User: The target is the bacterial phosphomevalonate dehydratase small subunit-like domain-containing protein.

Target sequence: MGRIILPGRFIIYGLAHATALVSREPLSFWGGYDWQTGEIIDRRHTLSGQVASGKILALPFTRGSSTTTAVLLEAIRNDTAPAAILTTATDFFFALASVVADELYATTLPLIALSEADFGLLRSGDDVEITPQGEVVVQRP

Starting minibinder: QDFLEILDRALKRLDKKVEDVFSAESLKEAKEEFKEDMEEMIKKADDPDEKEKLEEMYDKVVDFFEKKIEELEKKEQ

Predicted structure:
Amino acid sequence: MGRIILPGRFIIYGLAHATALVSREPLSFWGGYDWQTGEIIDRRHTLSGQVASGKILALPFTRGSSTTTAVLLEAIRNDTAPAAILTTATDFFFALASVVADELYATTLPLIALSEADFGLLRSGDDVEITPQGEVVVQRP
Amino acid sequence: QDFLEILDRALKRLDKKVEDVFSAESLKEAKEEFKEDMEEMIKKADDPDEKEKLEEMYDKVVDFFEKKIEELEKKEQ
């Protein structure tokens, strides 16, 4: 695959450059994301056992609402959250978590939306960079 | 600093973003998921002070959803 550039839309502005973890399966963060380690611990989820801390996590949306926000806030506080989150849906609870984290900890979690088609081009292990223009630059090692 | 005040500021920051990023339909879905989750948390809360805080959070966020949904539906006409 070489290098491709996907047009992203910032839900919450931010830059990131990291390895991607990708699933088309939404995640319930309550019980599925260990805020102490950043490990995805939902044993039924396709990313079970993977550590998302410092990675770019690509999920279509979250399952659960306020519990997602709560877990993500604890992960941001503990420095175990993803470096950024890519979605296909505009997920309010990721956005709420990011804004509250900025108010509480002065730490912003970037959130970017991709079209379904562009999201489908992502694979776990891709090198992904989010540019100031909202580009999602993908390079497969 | 009181978490409700932080939540107020966060919701104000999202107010403009919501109009640009979310549809009325997506906010309706988010509202229903929020209500289900929070109502369960409120039901299970044993500490009266914690329960009161959860109820205040519930009312504040539901009011935000309802207001923004109404505004977006008018614009989509």

Expert: All structures and outcomes here are computed predictions, with no experimental confirmation.

User: Binder V21, in helix 1, rests against target I11 and T90, and its backbone hydrogen-bonds to T90. Is V21N better, worse or a tie?

Expert: Better, as predicted, so this variant becomes the template for further substitutions. N21 stays against T90 and hydrogen-bonds to target R9. Binder K17 also gains a bond to the target's I11 backbone, and binder V18 meets target F92. An amide probably suits this partly polar spot.

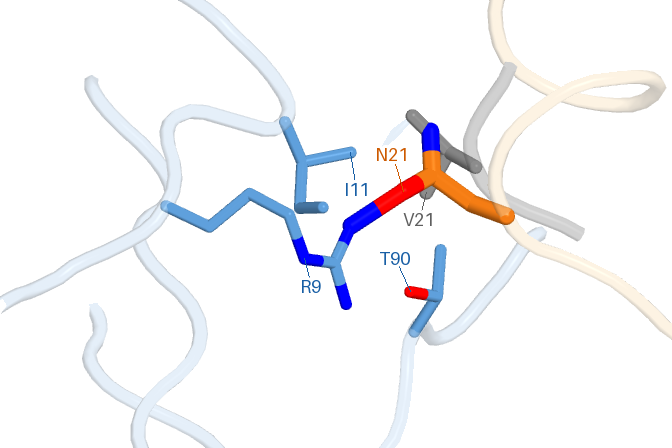
V21N, with the old side chain in gray, the new one in orange, and target R9, I11 and T90 in blue. Dashes in these pictures mark polar contacts in a single prediction; only those that persist from model to model count as bonds in the text.

User: Binder K12 has no lasting contact with the target. How would K12V change the interaction?

Expert: It likely wouldn't change it. Valine makes no lasting contact either, and the template keeps K12.

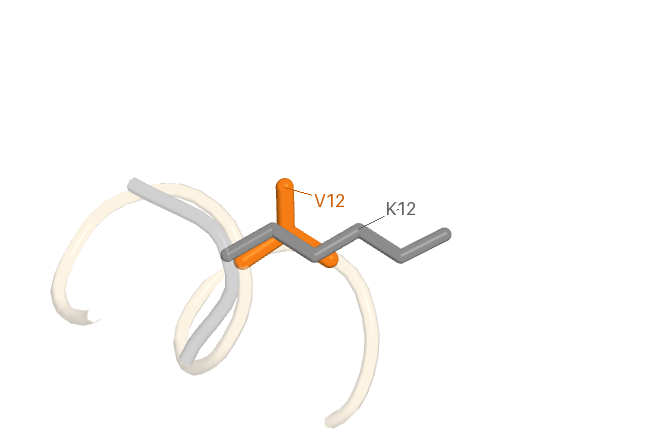
K12V, with no target residue near enough to show.

User: Binder I6 lies against target E103 and L104. Your verdict on I6F: tighter, looser or the same?

Expert: Much looser, by prediction. The variant cannot be placed reliably on the target, so there are no contacts to interpret. The ring may be too bulky here.

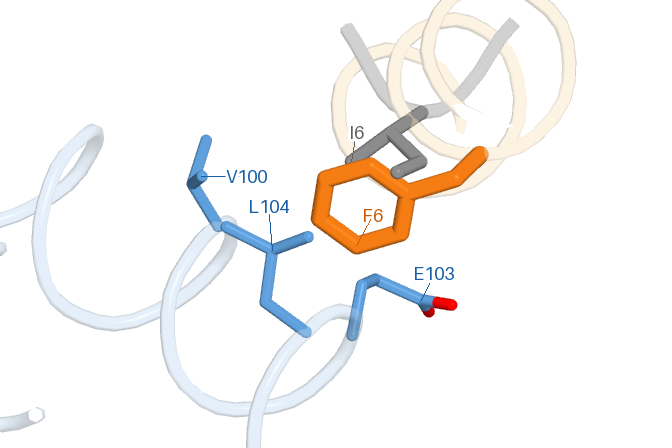
I6F beside target V100, E103 and L104.

User: Binder L11 only grazes target F92 and L96. Would L11Y strengthen the grip?

Expert: No, the predicted grip weakens greatly, and no trustworthy bound arrangement emerges. A large ring with a polar tip may fit poorly beside these hydrophobic residues.

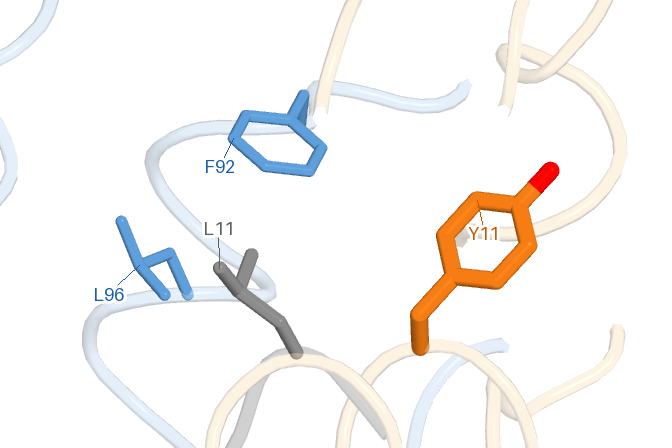
L11Y overlaid on the template's pose, with target F92 and L96.

User: At that same lightly touching leucine, is L11F worth synthesizing for tighter binding?

Expert: No, it is predicted to bind worse. F11 still grazes target F92 and L96, but binder L14 loses its contact with F92. Both rings may crowd the local packing, with tyrosine's hydroxyl adding a further cost.

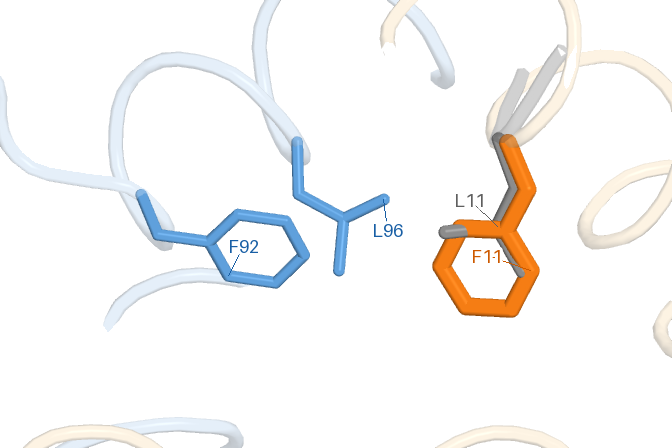
L11F near target F92 and L96.

User: Binder L7 just brushes target L96. If I drop L7V from the panel, would I miss a better binder?

Expert: No, drop it; predicted binding declines sharply. Valine has no steady contact with the target. So small a loss hardly explains the result, though leucine may also support the binder's own packing.

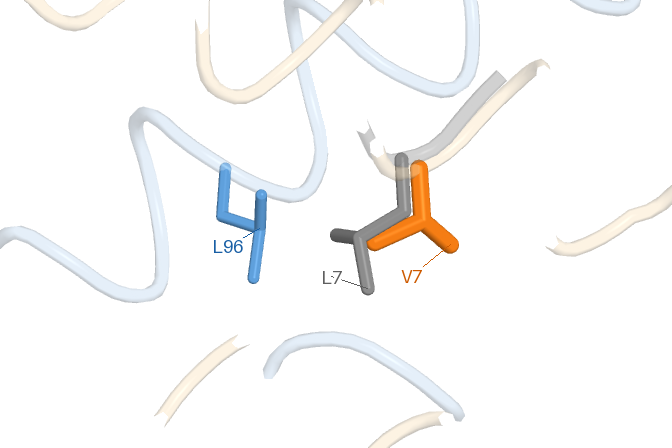
L7V near target L96.

User: Binder E33, in helix 2, lightly touches target G64 and S65. Tag E33R as better, worse or a tie.

Expert: A predicted tie, so E33 stays. R33 hydrogen-bonds to the G64 backbone, bonds through its own backbone to S65, and leans on target F93. Binder D37 loses its bond to the S65 backbone, which may offset those gains.

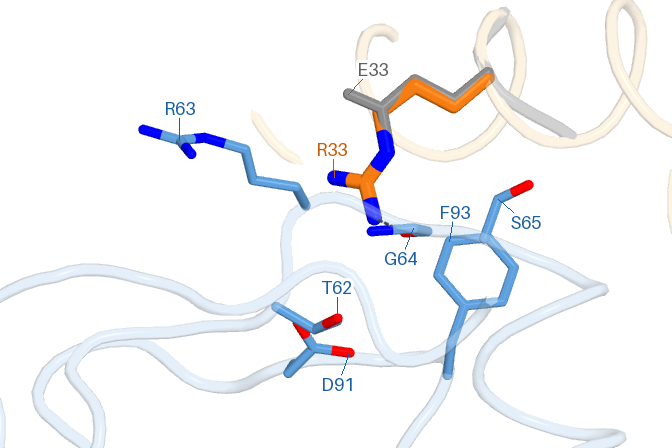
E33R among target residues including G64, S65 and F93.

User: Binder K17 lies against target I11 and I12 and hydrogen-bonds to the I11 backbone. How would K17V change the interaction?

Expert: It is expected to strengthen it, and K17V joins the template. Valine only skims target I11, I12 and A95, so the contacts don't explain the gain. A small nonpolar group may be cheaper than lysine to hold beside this hydrophobic edge.

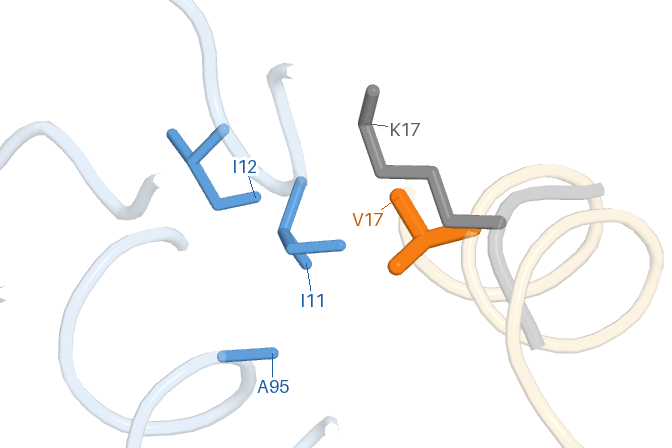
K17V with target I11, I12 and A95.

User: Binder A30 sits against target F93. Is binding with A30Y tighter, looser or the same?

Expert: The same, as modelled, so the template keeps A30. Tyrosine contacts target D91, F92 and F93 and hydrogen-bonds to the T90 backbone. Binder E33 settles against target S65, while binder D37 trades its S65 bond for bonds to target S66. Extra contacts need not bring a net benefit.

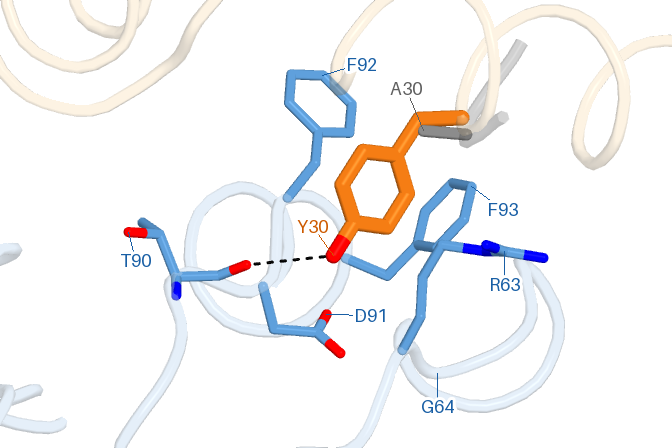
A30Y with target residues including T90, D91, F92 and F93.

User: Binder D8 makes no persistent target contact. Would D8S strengthen the grip?

Expert: No, predicted binding stays roughly where it was. Serine doesn't engage the target either, and D8 stays.

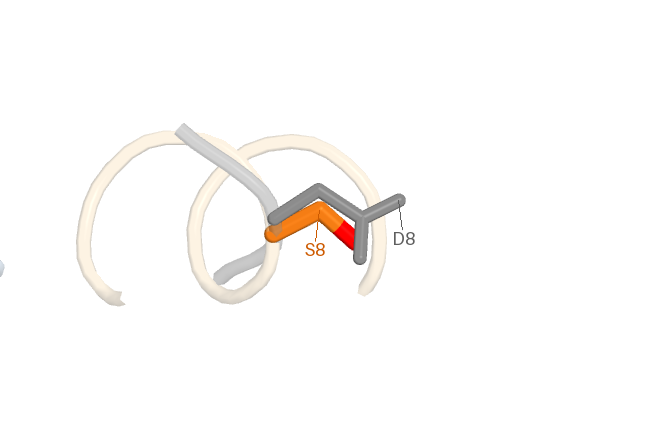
D8S, with no target residue close enough to draw.

User: Back to binder I6, which touches target E103 and L104. Is I6A worth making for tighter binding?

Expert: Probably not; computed binding looks unchanged, and I6 stays. Alanine keeps only the L104 contact, while binder R9 comes to rest on E103. This position seems to tolerate shrinking far better than an aromatic ring.

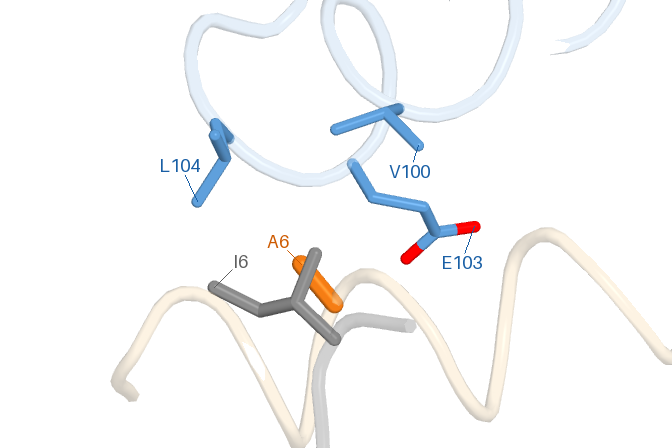
I6A beside target V100, E103 and L104.

User: Binder A10 touches target V99 and V100, and binder V18 touches target F92. Binder A30 and F34 both meet target F93, with F34 also reaching target S66. Would dropping A10V+V18M+A30W+F34Y mean missing a better binder?

Expert: No, drop it; modelled binding declines. V10 adds target E103, M18 keeps F92, W30 spans target D91 to F93, and Y34 keeps F93 but loses S66. Binder I6 and L14 lose target E103 and A95 respectively, and binder D37 shifts its bonding from target S65 to S66. The combined bulk may displace helix 1, but no single substitution can be blamed.

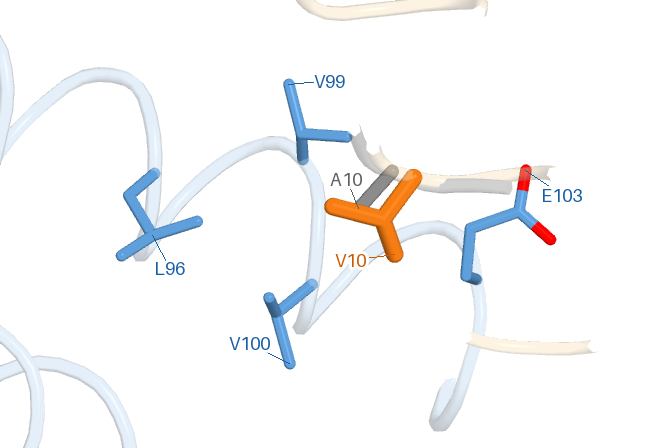
A10V with target L96, V99, V100 and E103.

User: Binder F34 nestles against target S66 and F93. Is F34K better, worse or a tie?

Expert: Far worse, in the prediction. Lysine loses F93 and only grazes target S66 and L96, while binder A10 comes away from target V99 and V100. Replacing the ring with a charge probably disrupts a hydrophobic cluster that helps seat both helices.

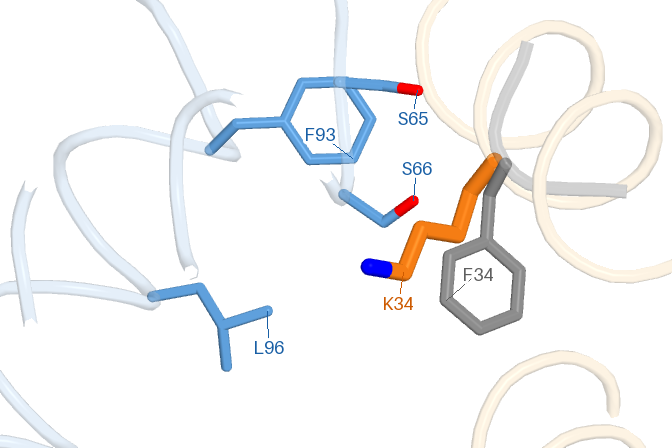
F34K with target S65, S66, F93 and L96.

User: Binder K43 has no stable contact with the target. How would K43R change the interaction?

Expert: No real change is predicted, and K43 stays. Arginine keeps the charge and likewise finds no steady partner on the target.

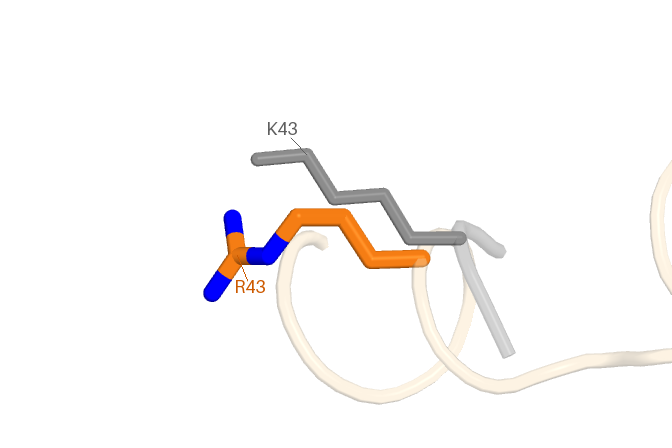
K43R, with no target residue in drawing range.

User: Binder A30 touches target F93, binder D37 and the backbone of binder E33 hydrogen-bond to target S65, and binder V61, in helix 3, has no steady target contact. Your verdict on A30Y+E33N+D37T+V61M: tighter, looser or the same?

Expert: Tighter, by prediction, and all four enter the template. Y30 covers target D91, F92 and F93 and bonds to the T90 backbone. N33 contacts target S65 and F93 and bonds to the S66 backbone, while T37 bonds to S66. M61 reaches F92, and binder R9 settles against target E103. Fuller burial of the target's two rings and rearranged hydrogen bonds may both help. A30Y alone ties, so the gain seems to need at least one of the others.

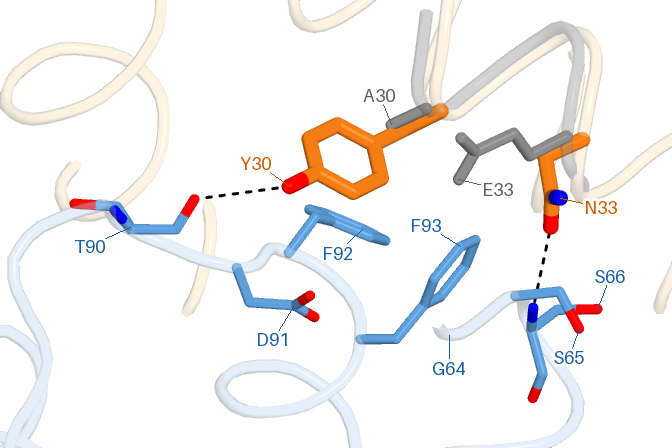
A30Y+E33N with target S65, S66 and T90 to F93.

User: Binder L14 sits among target F92, A95, L96 and V99. Would L14D strengthen the grip?

Expert: No, the expected grip is far weaker, and the binder has no dependable placement. Burying a carboxylate in this hydrophobic patch is probably very costly.

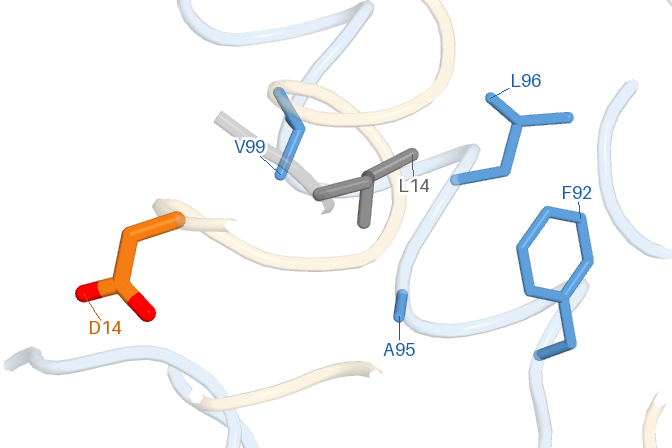
L14D overlaid on the template's pose, with target F92, A95, L96 and V99.

User: Binder I6 still touches target E103 and L104. On the current template, is I6A worth synthesizing for tighter binding?

Expert: Probably not; predicted binding again looks unchanged, so I6 stays. Alanine retains L104. Binder N33 loses target F93 and binder T37 loses its bond to target S66, suggesting that neither contact is essential.

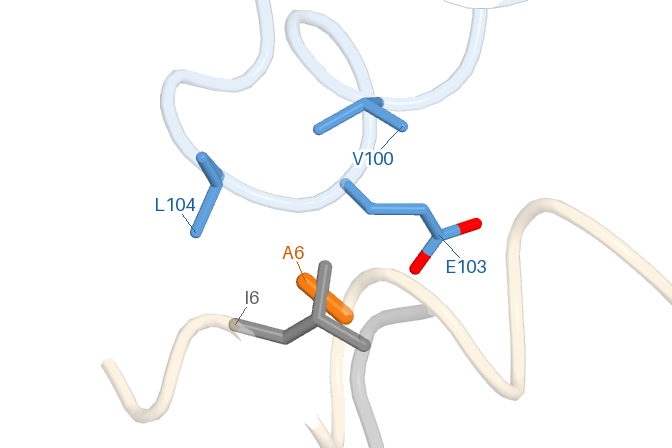
I6A with target V100, E103 and L104.

User: Which design is best overall?

Expert: The template carrying K17V+V21N+A30Y+E33N+D37T+V61M. It is predicted to bind far better than the starting design, with a confidently modelled interface.

Final sequence: QDFLEILDRALKRLDKVVEDNFSAESLKEYKENFKETMEEMIKKADDPDEKEKLEEMYDKMVDFFEKKIEELEKKEQ

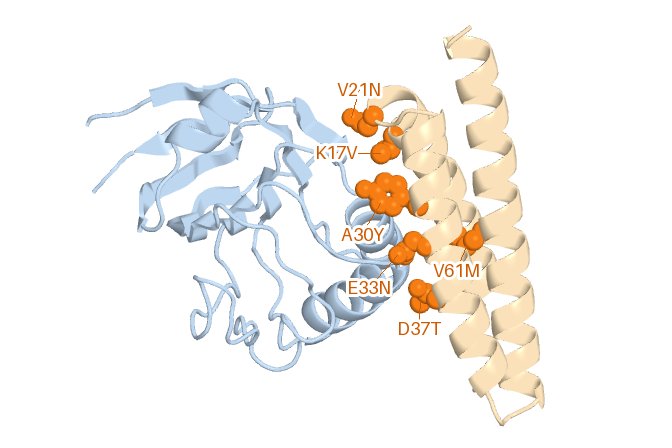
The final complex, with the target pale blue, the binder pale orange and the substituted side chains as orange spheres.

User: What does this target want from a binder?

Expert: The predictions favor hydrophobic cover over the target's surface from F92 to V100. Binder L14 supplies an aliphatic side chain at the center, and binder F34 a ring against target F93. Binder V18, F22, Y30, M61, F64 and F65 surround target F92, while binder F3 and A10 extend the cover to target V100.

Around that patch, they favor polar partners: binder N21 for target R9, and binder N33 and T37 near target S65 and S66, though that pair is supported only as part of a group. Binder R9 and R13 form salt bridges with the target's acidic D102/E103 patch, but no trial tests them. At binder position 17, valine is preferred to lysine.

The predictions argue against aspartate at binder position 14, lysine at 34, aromatic rings at 6 or 11, and shortening L7 to valine. Even leucines that scarcely reach the target appear worth keeping, whereas the substitutions tried at binder positions 8, 12 and 43 offer no predicted gain.